# Substitutions in a nanobody designed against a DUF3718 protein

The target is a DUF3718 domain-containing protein from an unclassified Aliiglaciecola, and the sequence used may be one domain of it. The site consists of helical segments and a short loop, and the binder is a 121-residue nanobody (VHH).

Target sequence: MIRKLFIILTFVMINVFYASNAKGDINTALNSLCAIVASDDYSNLQQKLTEMRTQYRLKLQHYYDGISCGGQSLIRTALLNEAHHTAQLLMKNLPKSKLTAPERDGKTLRQWINEKNLMGTPSSDVLSNQL

Starting nanobody: QVQLQESGGGLVQAGGSLRLSCAASGTTDIVLFTGWYRQAPGKEREFVAAILSDGDIDYADSVKGRFTISRDNAKNTVYLQMNSLKPEDTAVYYCAVIVINKGTPRLLEYWGQGTQVTVSS

Numbering is sequential along each chain and follows no antibody scheme. All structures and binding effects described here are computed, not measured.

In the starting model, the binder's first complementarity-determining loop (CDR1) rests against target Leu58 and His62, and its framework residue Phe47 against target Arg57. CDR2 presents aspartates to target Arg57, Lys59, Gln61 and His62, while CDR3 meets target Ile26, Asn27, Leu30, Tyr63 and Arg104. Each trial modifies the best design so far, called the current lead.

## Trial 1: Leu108Asn

Should the binder carry Leu108Asn, its affinity for the target is predicted to rise. This CDR3 position only grazes target Asn27 with either side chain, so its own contacts do not explain the gain. The pose shifts, however: binder Asp54 now packs against target His62 and binder Arg106 against target Asn27, while binder Pro105 loses its packing with target Arg104. The benefit may come from this repositioning. The variant becomes the current lead.

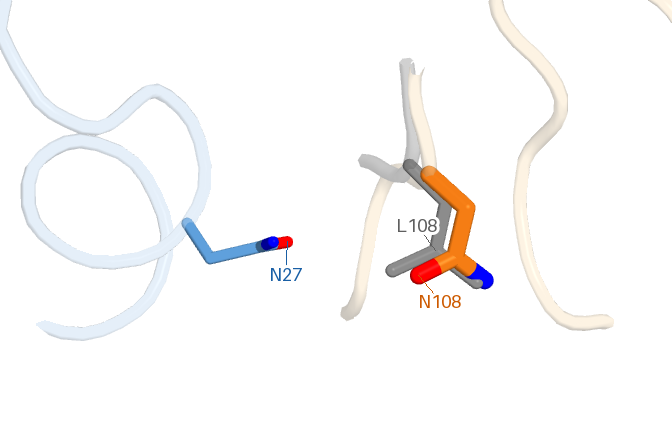
Leu108Asn beside target Asn27, with the old binder laid onto the new pose, the old side chain in gray, the new one in orange and the target in blue. In every panel, a dashed line is a polar contact in that particular model; a bond that most other predictions lack is treated as absent in the text.

## Trial 2: Leu52Val/Ile98Leu

In terms of predicted binding, Leu52Val/Ile98Leu is a large step backward. In the current lead, Leu52 of CDR2 lies against target His62, and Ile98 of CDR3 against target Ile26, Tyr56 and Leu58. Both substitutions keep a hydrophobic side chain but alter its shape, and the variant cannot be placed reliably on the target. This trial cannot separate their effects, and neither is kept.

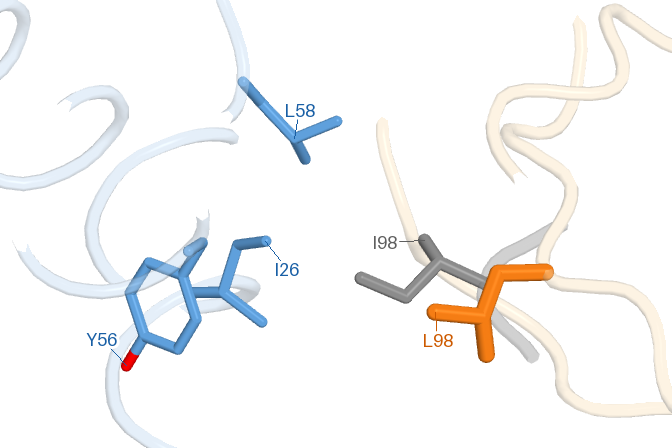
Ile98Leu with target Ile26, Tyr56 and Leu58.

## Trial 3: Leu52Asp

The computed effect of Leu52Asp on binding is strongly detrimental. A short, charged side chain replaces the leucine that contacts target His62, and no dependable pose emerges. In this version of the binder, the carboxylate may find too little compensation for the lost nonpolar contact. The current lead is unchanged.

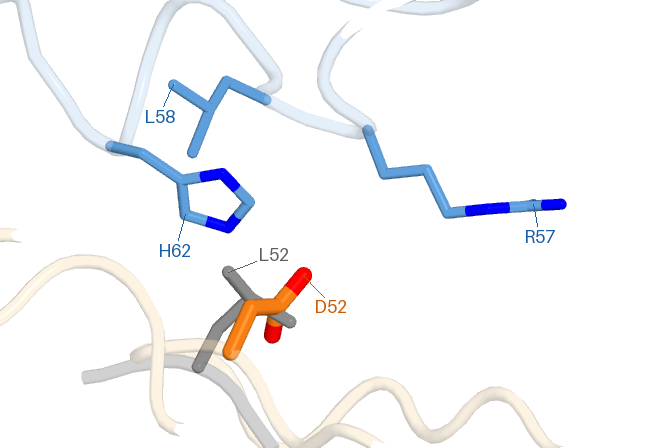
Leu52Asp with target Arg57, Leu58 and His62.

## Trial 4: Leu32Trp

Modeling suggests that, with Leu32Trp, the binder loses much of its affinity. Leu32 of CDR1 makes only light contact with target His62 and Tyr63. Light contact need not mean spare room, and the bulky indole may not fit, although the variant's pose is too uncertain to show a clash. Leu32 stays.

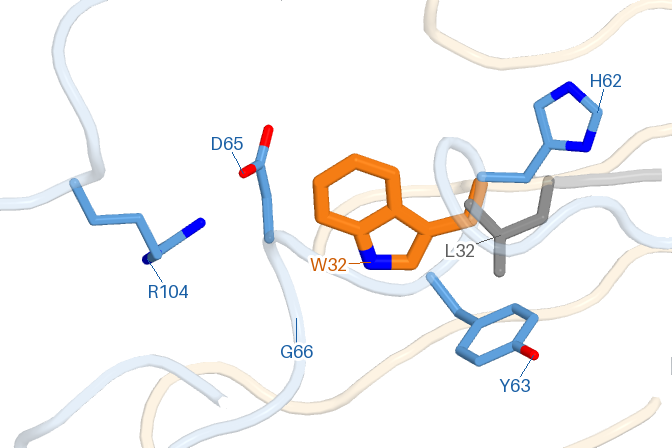
Leu32Trp with target His62, Tyr63, Asp65, Gly66 and Arg104.

## Trial 5: Asp58Lys/Arg106Tyr

In the Asp58Lys/Arg106Tyr variant, predicted recognition of the target is far poorer than in the current lead. Before the change, Asp58 of CDR2 forms a salt bridge with target Arg57, and Arg106 of CDR3 rests on target Asn27. Afterward, no reliable complex is obtained. Repulsion between the new lysine and target Arg57 is a plausible cause, but the tyrosine may also contribute. Both are discarded.

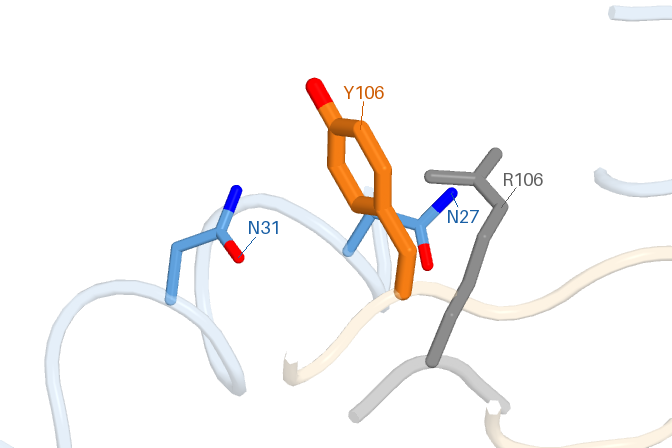
Arg106Tyr with target Asn27 and Asn31.

## Trial 6: Asp54Asn

With Asp54Asn, the binder is predicted to underperform the current lead by a wide margin. Asp54 of CDR2 hydrogen-bonds to target Gln61 and His62 and packs against the latter. Asparagine is similar in size, yet leaves the binding mode unresolved. This suggests a need for the negative charge or for both acceptor oxygens, and Asp54 is retained.

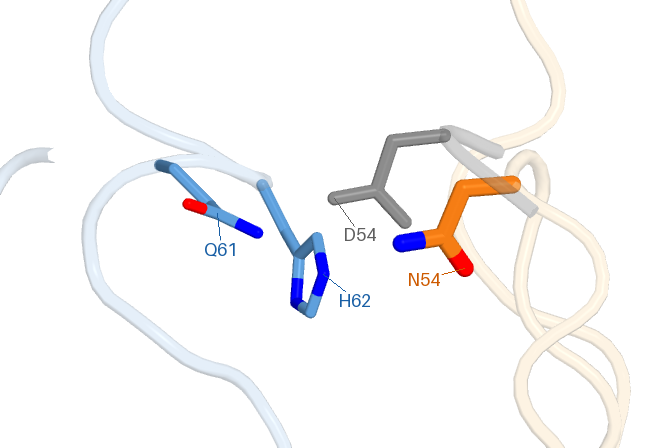
Asp54Asn with target Gln61 and His62.

## Trial 7: Ile98Leu

Should the binder carry Ile98Leu alone, its affinity is expected to fall sharply. The isoleucine sits against target Ile26, Tyr56 and Leu58, whereas the leucine variant has no trustworthy pose. Because the two residues are isomers, branching probably matters, either for fitting this hydrophobic patch or for shaping CDR3. The substitution is not kept. It could by itself account for trial 2, which leaves the effect of Leu52Val unknown.

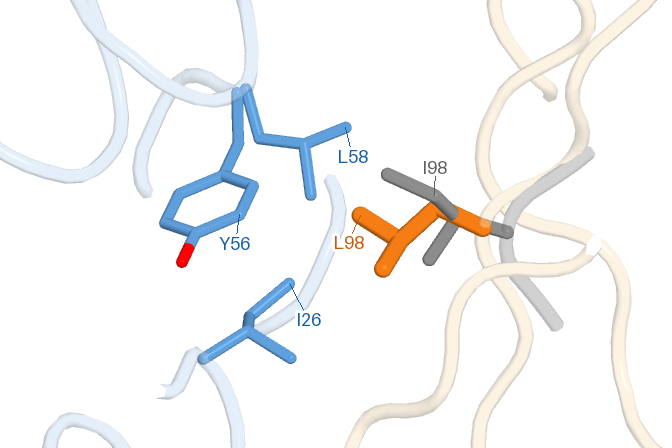
Ile98Leu with target Ile26, Tyr56 and Leu58, the variant laid onto the earlier design's pose.

## Trial 8: Pro105Gly/Glu109Arg

In terms of modeled binding, Pro105Gly/Glu109Arg is an improvement over the current lead. Both positions are in CDR3. Gly105, like the proline before it, only skims the target around Gly66 and Ile67. Glu109 scarcely reaches target Tyr56, but Arg109 packs against both Tyr56 and target Ala22, as suits a long side chain with a flat guanidinium group. Binder Leu32 also settles against target His62. The gain belongs to the pair, and both substitutions enter the current lead.

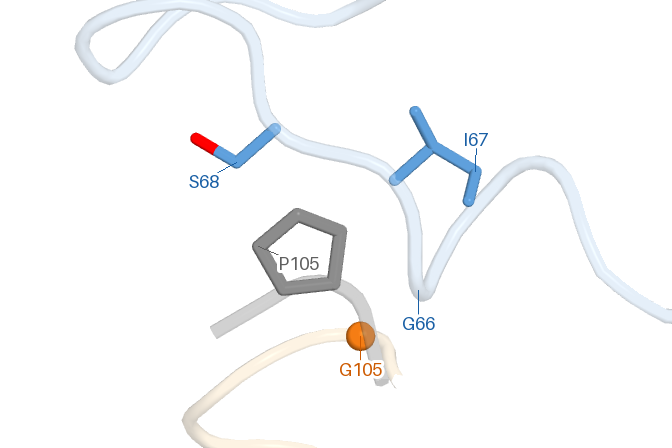
Pro105Gly with target Gly66, Ile67 and Ser68.

## Trial 9: Asp58Glu

The predicted effect of Asp58Glu on binding is about neutral. The longer CDR2 side chain preserves the salt bridge with target Arg57, while binder Phe33 loses its packing against target Leu58. The flexible arginine appears to accept either acid. The current lead keeps Asp58.

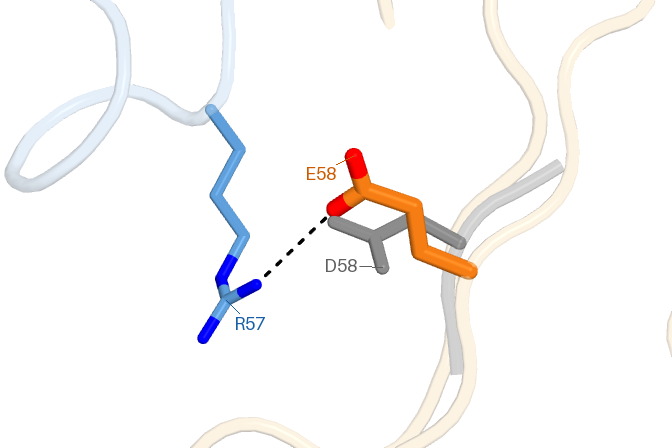
Asp58Glu with target Arg57.

## Trial 10: Gly105Leu

Modeling suggests that, with Gly105Leu, the binder loses affinity. Leucine packs against target Gly66, which glycine only brushes, and binder Arg109 gains a hydrogen bond to the backbone of target Gln55. However, binder Leu32 no longer packs against target His62. That loss or a change in the loop may outweigh the added contacts. Gly105 stays.

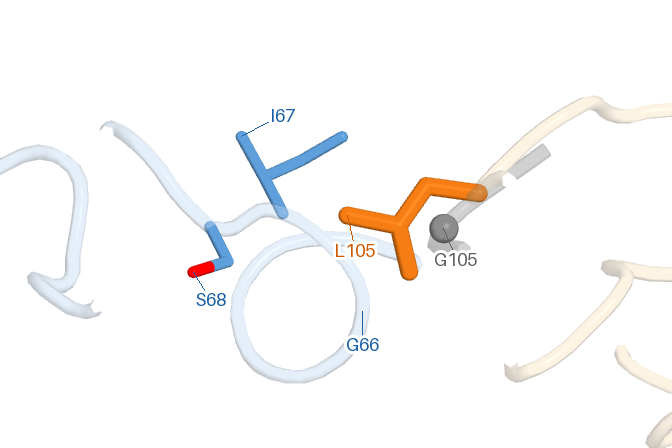
Gly105Leu with target Gly66, Ile67 and Ser68.

## Trial 11: Lys102Glu

In the Lys102Glu variant, computed recognition of the target roughly equals that of the current lead. The CDR3 lysine has marginal contact with target Arg104. Glutamate only grazes that residue and target Gly66, forming no salt bridge, while binder Leu32 gains packing against target Tyr63. The position seems too peripheral for its charge to matter, and the substitution is not carried forward.

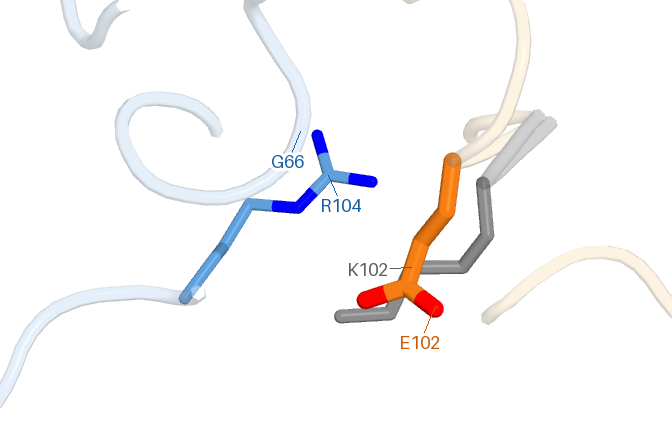
Lys102Glu with target Gly66 and Arg104.

## Trial 12: Arg109Gln

With Arg109Gln, the binder is predicted to underperform the current lead. Arginine lies against target Ala22 and Tyr56, whereas the shorter, neutral glutamine makes only glancing contact with target Lys23 and Tyr56. This supports a role for arginine's reach or charge, without settling how much Gly105 contributes in trial 8. Arg109 is retained.

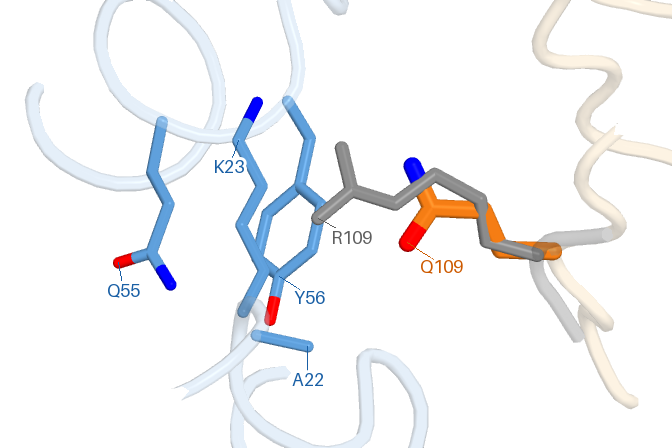
Arg109Gln with target Ala22, Lys23, Gln55 and Tyr56.

## Trial 13: Leu52Asp

Should the binder now carry Leu52Asp, its affinity is predicted to rise. Aspartate maintains the leucine's packing against target His62 and adds a salt bridge to target Lys59, which also gains one with binder Asp54. Binder Leu32 picks up packing against target Leu58 as binder Phe33 gives it up, and binder Ile100 loses its packing with target Gly66. The variant becomes the current lead.

The same substitution is strongly unfavorable in trial 3, and the two backgrounds differ only by Pro105Gly/Glu109Arg. Those CDR3 changes may stabilize a pose in which the carboxylate can reach target Lys59.

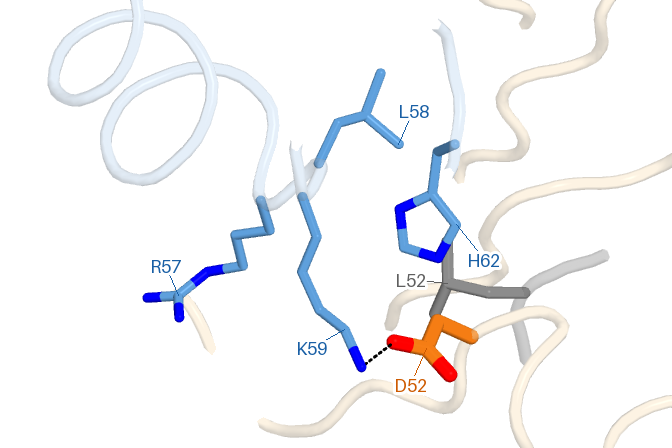
Leu52Asp with target Arg57, Leu58, Lys59 and His62.

## Trial 14: Phe33Leu

In terms of predicted binding, Phe33Leu improves on the current lead. Both side chains at this CDR1 position rest against target Arg57, so the contacts do not explain the difference. The smaller leucine may simply fit better beside the target loop. It is carried forward.

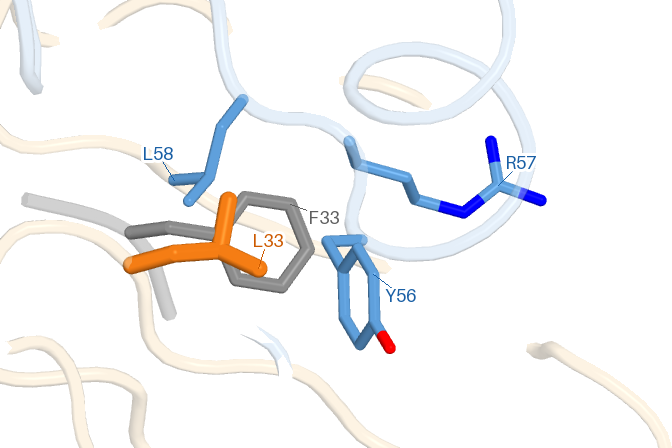
Phe33Leu with target Tyr56, Arg57 and Leu58.

## Trial 15: Gly105His

The modeled effect of Gly105His on binding is essentially neutral. Glycine lightly touches target Asn27 and Gly66, and histidine packs against the latter, but binder Leu107 loses its packing with target Leu30. These changes may cancel. Bulk at position 105 is therefore not always harmful, although the background differs from that of the leucine trial. The current lead keeps Gly105.

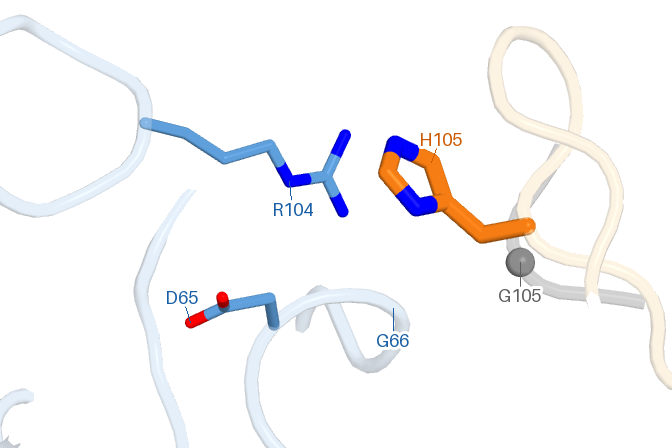
Gly105His with target Asp65, Gly66 and Arg104.

## Trial 16: Thr104His

Modeling suggests that, with Thr104His, the binder loses affinity. The CDR3 threonine just reaches target Gly66, and histidine adds only a faint contact with target Arg104. These contacts offer no clear reason for the loss. The binder keeps Thr104.

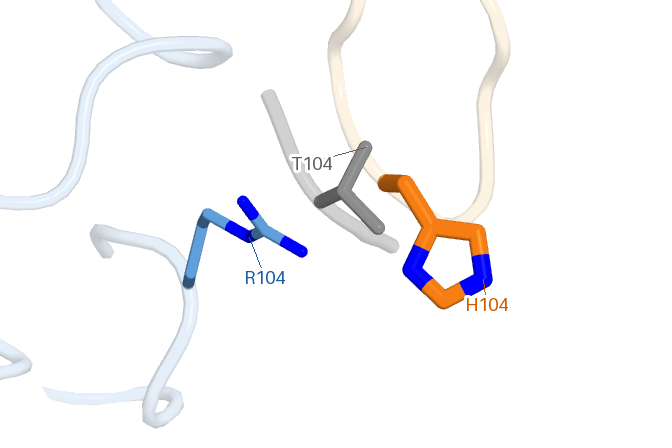
Binder Thr104His with target Arg104.

## The final design

The best design overall is that of trial 14, which carries Phe33Leu/Leu52Asp/Pro105Gly/Leu108Asn/Glu109Arg. It is predicted to bind far better than the starting nanobody, and its interface is modeled with confidence.

Final nanobody: QVQLQESGGGLVQAGGSLRLSCAASGTTDIVLLTGWYRQAPGKEREFVAAIDSDGDIDYADSVKGRFTISRDNAKNTVYLQMNSLKPEDTAVYYCAVIVINKGTGRLNRYWGQGTQVTVSS

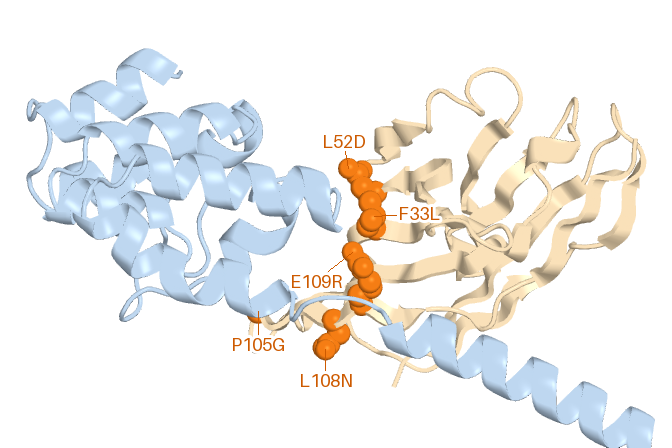
The final complex, with the target in pale blue, the binder in pale orange and the side chains that differ from the start as orange spheres.

## What this target wants from a binder

The predictions favor an acidic CDR2 facing the target's basic loop. Binder Asp52, Asp54 and Asp56 form salt bridges with target Lys59, and Asp54 also hydrogen-bonds to target Gln61 and His62. Either aspartate or glutamate at binder position 58 pairs with target Arg57. Asp52 depends on its context, being favored only with Pro105Gly/Glu109Arg in place.

Around these charges, the models favor closely fitted nonpolar side chains. Binder Ile98 meets target Ile26, Tyr56 and Leu58, binder Leu32 meets target Leu58 and His62, and leucine is preferred to phenylalanine at binder position 33, beside target Arg57. Binder Phe47 also contacts that arginine, and binder Leu107 covers target Ile26 and Leu30, although neither position is varied. Elsewhere in CDR3, the predictions favor asparagine over leucine at 108, glycine or histidine at 105, and arginine at 109, where it reaches target Tyr56 and the backbone of target Gln55.

The predictions argue most strongly against neutralizing binder Asp54, changing Ile98 to leucine, placing tryptophan at 32, or introducing Asp58Lys/Arg106Tyr. They also disfavor histidine at binder position 104, leucine at 105 and glutamine at 109.